The starting design is a 67-residue minibinder whose three helices lie against a largely helical surface of the group II intron maturase-specific domain-containing protein from Pontiella sulfatireligans.

Target: MASEGVKGRVPVKLGLLHNVVIQGLAPFSGWLNYFRVGLSKKLIQELNRWIIRRLRVFLWKQWKLPRTKVRNLKGLGISHNDALKLGNTRKGPWAVSDYMLMNFALPAQWFVKNHGLIRLR

Starting design: HDEEEEVTEEEVEELVELAKEVVRRAFPGYSPEEKEEIEELFVRIIKNLNKRKVRRHKAFLKILLAQ

Co-folded model of the target and the binder:
């Protein structure tokens, strides 16, 4: 059958650590929903965003080489030209983690669906 | 000492310190009072985690905080 999970395989090498560590947030989500009346929605969104950006940094650093970054970005649905520009950027990983192209390539939903992340609500 | 390594004061305190560092780095523009509120919530959540989850969260936060 066609492997339509076109994005899901790109960061496989990171999956072992990623899988174990990401699943550590599932209990947070459950507990936070129980006590969420104590946190503002703004703070929860900001923490979720920060966590996603840190995960993007982790992957970005693990890819290391521009050609690997370009290949993985294309596998995540980024056009060839945009992947070339982004994968060869001289900007640091933290700045890159907030780019619109990175929001598209590695959205929170990708981590939720592919690696078991449960977002804080 | 020969504690049973239950989910327990030492592991909990390690995770608490990591969580406080996350608050400091994730919310740099917030007041000390707001950060304390967030930290207190994390402490409450952490104290209700079982041993396996404490270990997972420690590993996760170490990765998040590495850079």
């Amino acid at each position: 059958m066609a492997s339509e999970g076109v994005k899901g395989r790109v960061p496989v090498k990171l999956g072992l650590l990623h899988n174990v560590v990401i699943q550590g947030l599932a209990p947070f989500s459950g507990w936070l929903n129980y006590f969420r009346v104590g946190l503002s929605k703004k703070l929860i969104q900001e923490l979720n965003r920060w966590i996603i950006r840190r995960l993007r940094v982790f992957l970005w650093k693990q890819w290391k080489l521009p050609r690997t970054k370009v290949r993985n970005l294309k596998g995540l649905g980024i056009s060839h030209n945009d992947a070339l520009k982004l994968g060869n950027t001289r900007k640091g990983p933290w700045a890159v983690s907030d780019y619109m192209l990175m929001n598209f390539a590695l959205p929170a939903q990708w981590f939720v669906k592919n690696h078991g992340l449960i977002r804080l609500r | 000492h020969d504690e049973e390594e239950e989910v327990t004061e030492e592991e909990v305190e390690e995770l608490v310190e990591l969580a406080k560092e996350v608050v400091r780095r994730a919310f740099p523009g917030y007041s000390p009072e707001e950060k304390e509120e967030i930290e207190e919530l994390f402490v409450r959540i952490i104290k209700n985690l079982n041993k396996r989850k404490v270990r997972r969260h420690k590993a996760f936060l170490k990765i998040l905080l590495a850079q």

The binder's first helix sets V22, R25 and A26 against target W50, and the following loop reaches target L43, E46 and L47. The second helix meets target W31, L39 and L43, while the third runs from target P27 to F58. All structures and binding effects described here come from computation, not experiment. Each trial is compared with the baseline, the best design up to that point.

Trial 1 is F27R+L41K+N48R+A66D. Binder F27 rests on target L43, E46 and L47, and binder L41 on target L39; A66 grazes target R54, and N48 has no steady partner. Predicted binding is weaker, and no reliable pose emerges. Putting charges in place of two hydrophobic contact residues is a plausible cause.

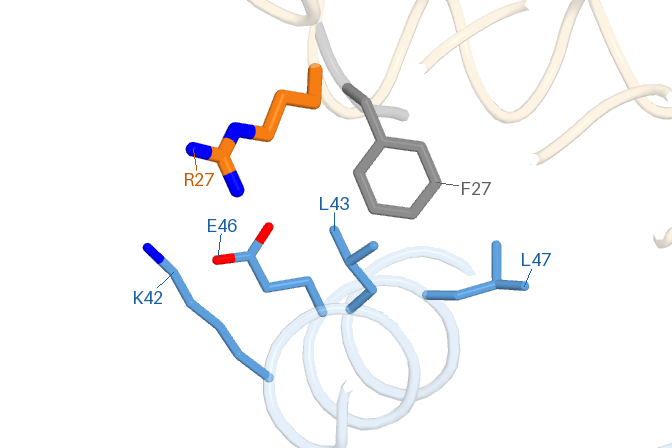
F27R, overlaid on the earlier pose near target L43, E46 and L47, with the old side chain gray, the new one orange and target residues blue. Dashes in these pictures mark polar contacts in a single prediction; some don't hold up in repeat predictions, and the text doesn't count them.

Trial 2 makes Y30K+I46S+L64E. Binder Y30 lies against target L43 and hydrogen-bonds to E46, while I46 makes no lasting contact. Binder L64 nestles among target W50, I51, R54 and L55, its backbone hydrogen-bonded to R54. Predicted affinity is lower, with the binder's placement uncertain. A carboxylate probably suits that mostly nonpolar site poorly, though the lost tyrosine may also count.

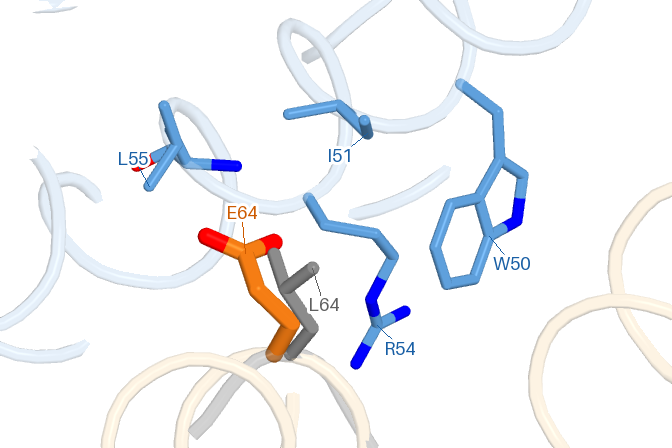
L64E, overlaid on the earlier pose among target W50, I51, R54 and L55.

Trial 3 combines R25Q+F42Y+I63L. Binder R25 leans on target W50 near the like-charged R54, F42 brushes target L47, and I63 meets target F58. Predicted binding is much stronger, and this becomes the baseline. Q25 keeps the W50 contact, Y42 finds target F28, and L63 spans target L17, V20 and F58. Binder R56 and F60 also gain target Q23 and V20, respectively. Less charge repulsion and broader nonpolar contact may both contribute.

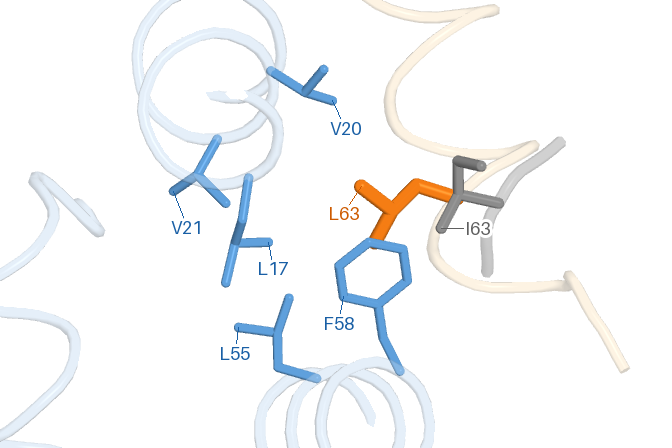
I63L beside target L17, V20, V21, L55 and F58.

In trial 4, I45L+F60I+L64W, the binder residues replaced are I45 on target W31 and F35, F60 on target V20, V21 and L25, and L64 in its site beside target W50. Predicted affinity falls sharply, and the model settles on no dependable pose. All three stay hydrophobic, so shape seems to matter: tryptophan may be too bulky, or isoleucine too short to replace the ring.

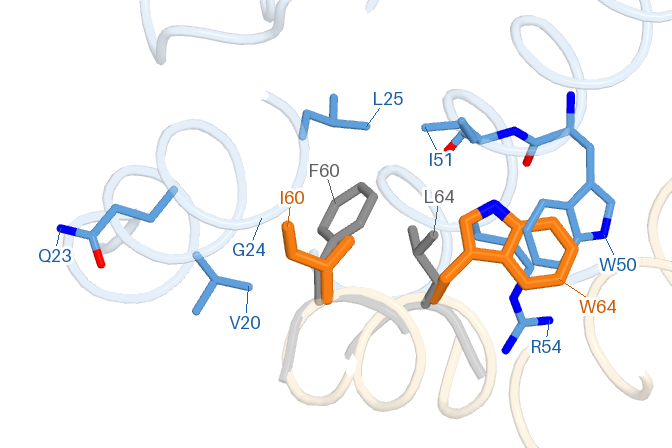
L64W and F60I, overlaid on the earlier pose near target V20, L25, W50 and R54.

Trial 5 tests E34K alone, at a second-helix position with no steady target contact. Predicted binding is stronger, and the edit joins the baseline. The lysine only skims target L43, and binder Y42 loses target F28, so the contacts do not explain the gain. Reversing the charge may ease the approach to the acidic target E46.

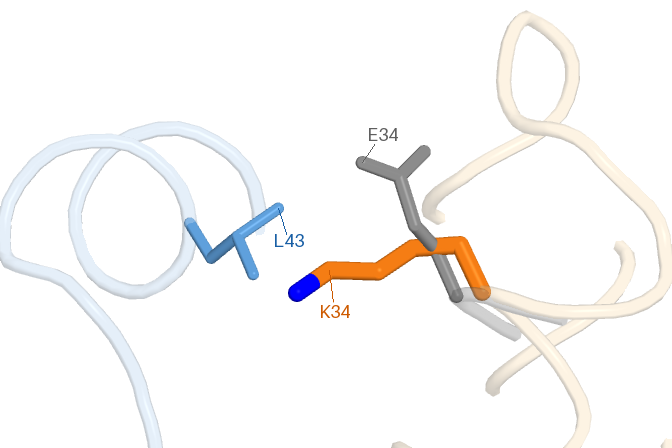
E34K beside target L43.

Trial 6 introduces K34W+I38L+H57M. In this baseline, binder K34 skims target L43, I38 touches target L39, and H57 touches target W31. The result is much lower predicted affinity. W34 finds no regular partner, L38 moves to target V37, and M57 lies on target F28 and W31. Binder Y30 loses its packing and hydrogen bond with target E46, which may be part of the cost.

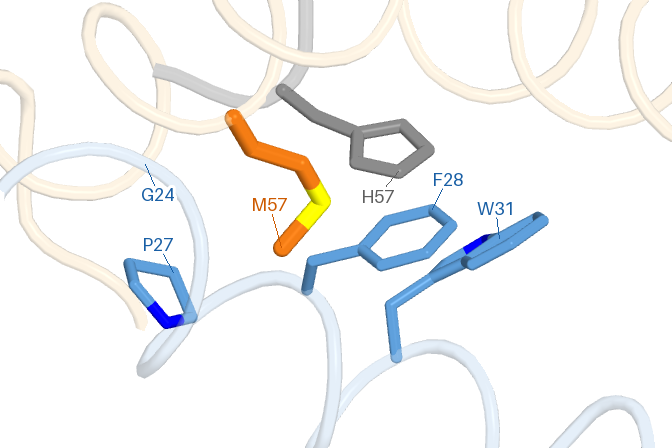
H57M beside target G24, P27, F28 and W31.

Trial 7, A19I+N48K+L49M+K53Q, changes binder residues that have no consistent target contact in the baseline. Predicted affinity is higher, and all four edits carry forward. K48 now lies on target W31 and F35, M49 on target P27 and F28, and Q53 on P27, while I19 stays off the interface. Binder Y42 trades target W31 and F35 for F28. Long, flexible side chains can drape over rings, so fuller coverage of this aromatic patch is a likely reason.

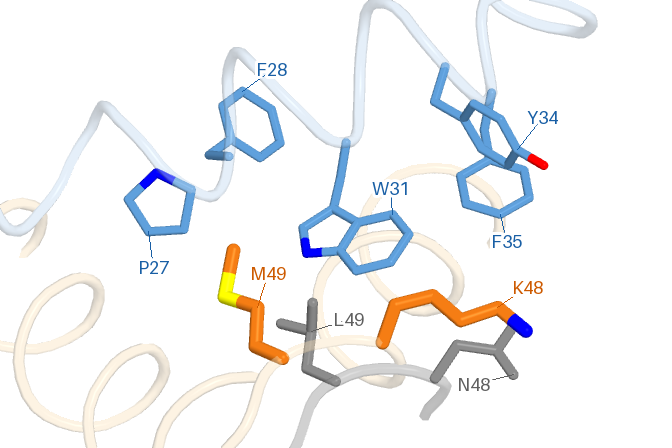
L49M and N48K beside target P27, F28, W31, Y34 and F35.

Trial 8 is Y30Q+Q53I+R56H+L64R. Binder Y30 holds target L43 and E46, Q53 sits on target P27, R56 just reaches target G24, and L64 occupies its usual site. Predicted binding is far weaker, without a trustworthy pose. Arginine would bring positive charge near target R54 and into nonpolar surroundings, although the other edits could share the blame.

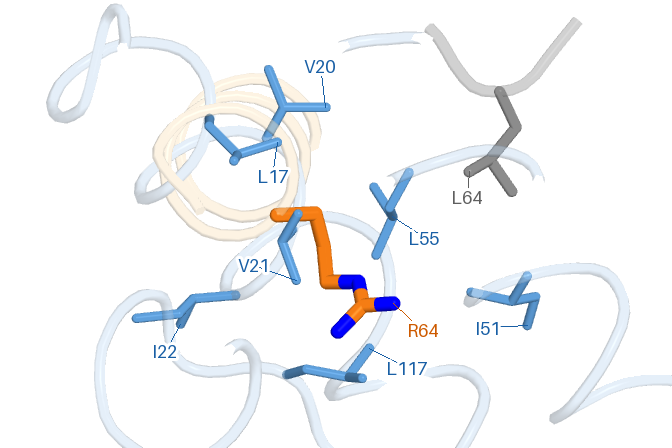
L64R, overlaid on the earlier pose near target L17, V21, I51 and L55.

Trial 9 makes Y42F+H57Y+L63I. Binder Y42 and H57 both touch target F28, H57 also hydrogen-bonds to the backbone of target G24, and L63 meets target F58. Predicted affinity drops. The binder shifts: F42 meets target L32, Y57 bonds to the backbone of target P27, and I63 turns to target V20 and V21. Binder L41 loses target L39, and I45 loses target F28 and L32, suggesting that the new fit comes at the second helix's expense.

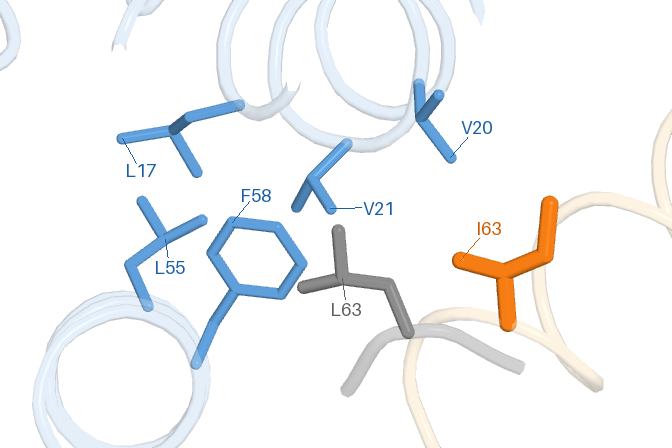
L63I beside target L17, V20, V21, L55 and F58.

Trial 10 combines Y30G+K48N+R56F+F60I. It alters the binder's link to target L43 and E46 at Y30, to W31 and F35 at K48, to G24, faintly, at R56, and to V21 and L25 at F60. Predicted binding weakens greatly, and the pose is unresolved. Shortening side chains at three separate patches probably removes too much contact surface.

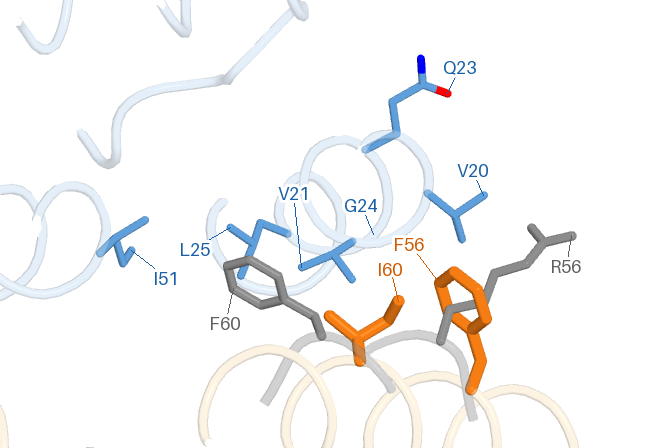
F60I and R56F near target V20, V21, Q23, G24 and L25.

In trial 11, Y30H+K34Y+A59L, binder Y30 starts on target L43 and E46, K34 at the edge of L43, and A59 without a steady partner. Lower predicted affinity follows. H30 keeps L43 and the hydrogen bond to E46 but no longer packs against the glutamate; Y34 rests on L43, and L59 grazes target V20. The smaller ring or the loss of the lysine's charge may outweigh these additions.

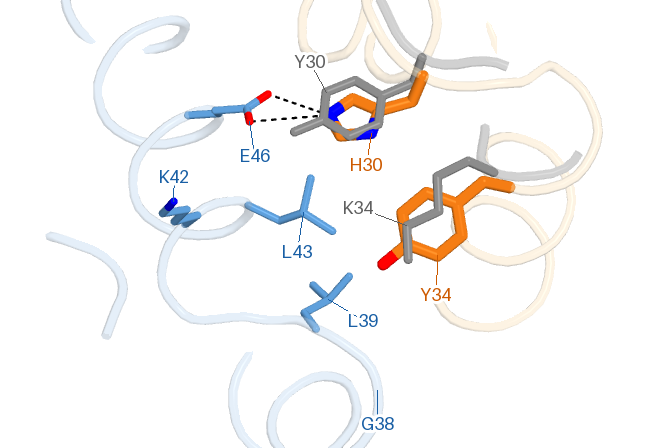
Y30H and K34Y beside target L39, K42, L43 and E46.

Trial 12 is the single edit L64V, at the binder residue surrounded by target W50, I51, R54 and L55. Predicted binding is weaker. Valine retains W50, R54 and the backbone hydrogen bond but loses I51 and L55, even as binder F60 picks up I51. Leucine's extra reach appears to matter, and valine is also less comfortable in a helix.

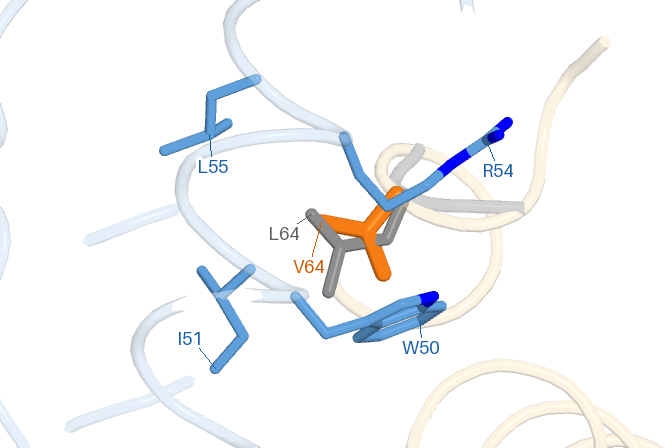
L64V among target W50, I51, R54 and L55.

Trial 13 makes F27I+Y30V+L64D+Q67A. The binder's two loop rings cover target L43, E46 and L47, L64 reaches target I51 and L55, and the backbone of Q67 hydrogen-bonds to target K61. Predicted affinity is far lower, and no convincing pose appears. Plausibly, the smaller loop residues leave gaps while aspartate places charge against nonpolar side chains.

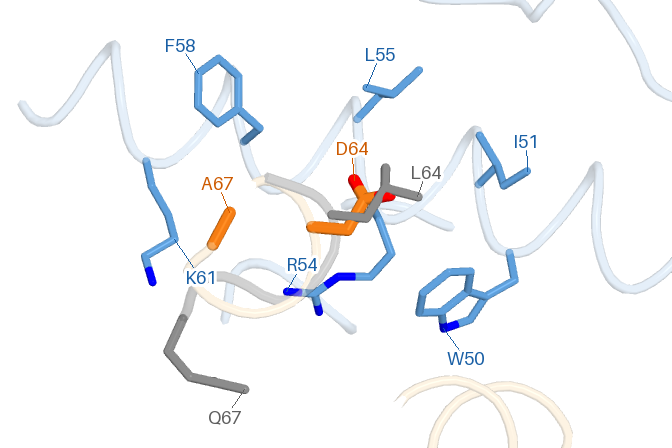
L64D and Q67A, overlaid on the earlier pose near target W50, R54, L55, F58 and K61.

Trial 14, F27N+M49L+L64A, replaces binder F27 on target L43, E46 and L47, M49 on target P27 and F28, and L64 beside target W50 and I51. Much weaker binding is predicted, with the arrangement of the pair in doubt. Asparagine and alanine likely give up hydrophobic contact at two sites at once.

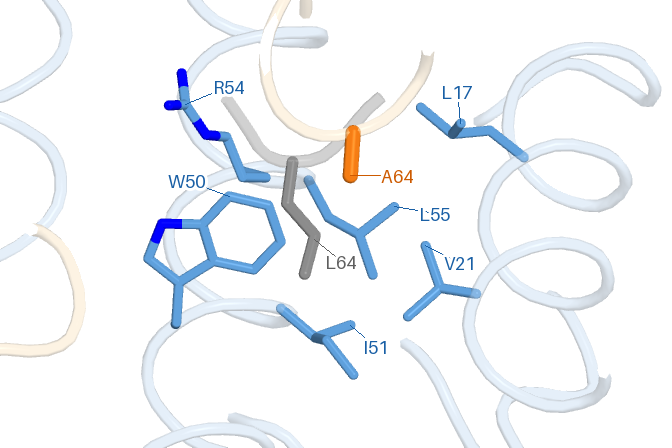
L64A beside target W50, I51, R54 and L55.

Trial 15 introduces V12A+Y42F+I45Q. Binder V12 has no steady target contact, Y42 touches target F28, and I45 sits among target F28, W31 and L32. Predicted affinity declines. A12 remains uninvolved, F42 moves to target W31 and F35, and Q45 touches target Y34 instead. Binder K48 loses W31 and F35, and M49 loses target P27. A polar amide may fit this aromatic patch poorly and unsettle its neighbours.

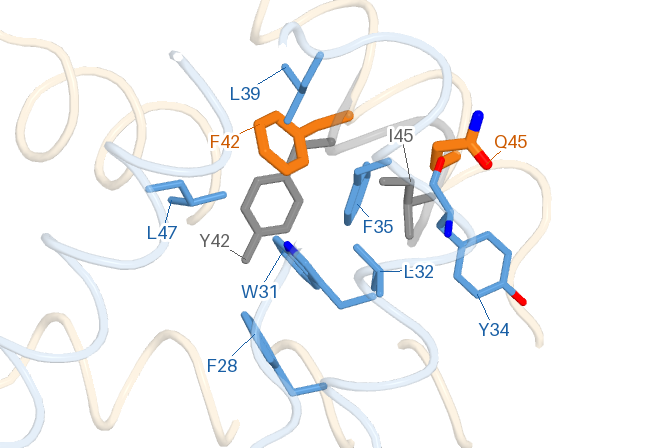
I45Q and Y42F beside target F28, W31, L32, Y34 and F35.

Trial 16 is Q25F+Y42M+R56H+L63M. Binder Q25 lies on target W50, Y42 on target F28, R56 at the fringe of target G24, and L63 on target F58. Predicted binding is considerably weaker. In a shifted pose, F25 keeps W50, M42 meets target F35, H56 meets target P27, and M63 adds target V20 and L55. Binder I45 exchanges target F28, W31 and L32 for Y34, a displacement that may cost more than the new contacts return.

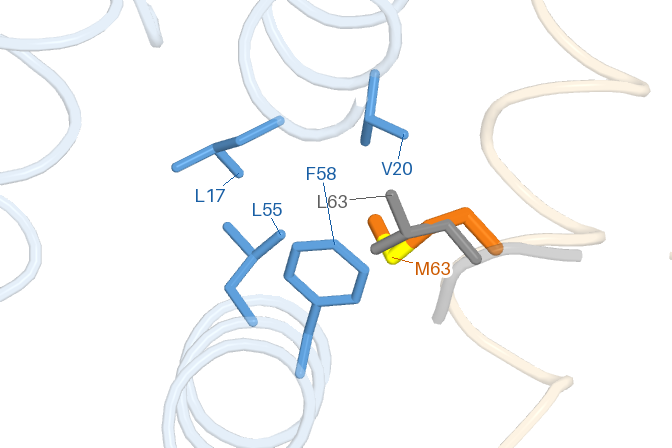
L63M beside target L17, V20, L55 and F58.

The best design overall comes from trial 7 and carries A19I+R25Q+E34K+F42Y+N48K+L49M+K53Q+I63L. Its modelled interface is confident, and its predicted binding is much stronger than that of the starting design.

Best design: HDEEEEVTEEEVEELVELIKEVVRQAFPGYSPEKKEEIEELYVRIIKKMNKRQVRRHKAFLKLLLAQ

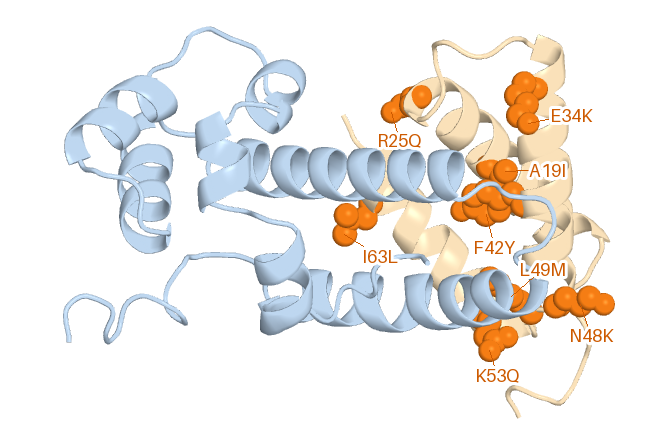
The final complex, with the target pale blue, the binder pale orange and side chains that differ from the start as orange spheres.

For this target, the predictions favor leucine at binder position 64, filling the site formed by target W50, I51, R54 and L55, with F60 on target V21 and L25 and L63 on target F58. They favor the rings of binder F27 and Y30 over target L43, E46 and L47, with Y30 hydrogen-bonding to E46, and lysine over glutamate at binder position 34. The target's patch of P27, F28, W31, L32 and F35 is best covered by hydrophobic I45 and M49, aromatic Y42 and the long chains of K48 and Q53, with binder H57 bonding to the backbone of target G24. Neutral Q25 suits target W50 next to the positive R54. Only the preferences at binder positions 34 and 64 rest on single edits; the rest are inferred from combinations. The predictions disfavor charged, shorter or much bulkier residues at binder position 64, loss of the binder's aromatic rings, and added contacts that pull its second helix out of place.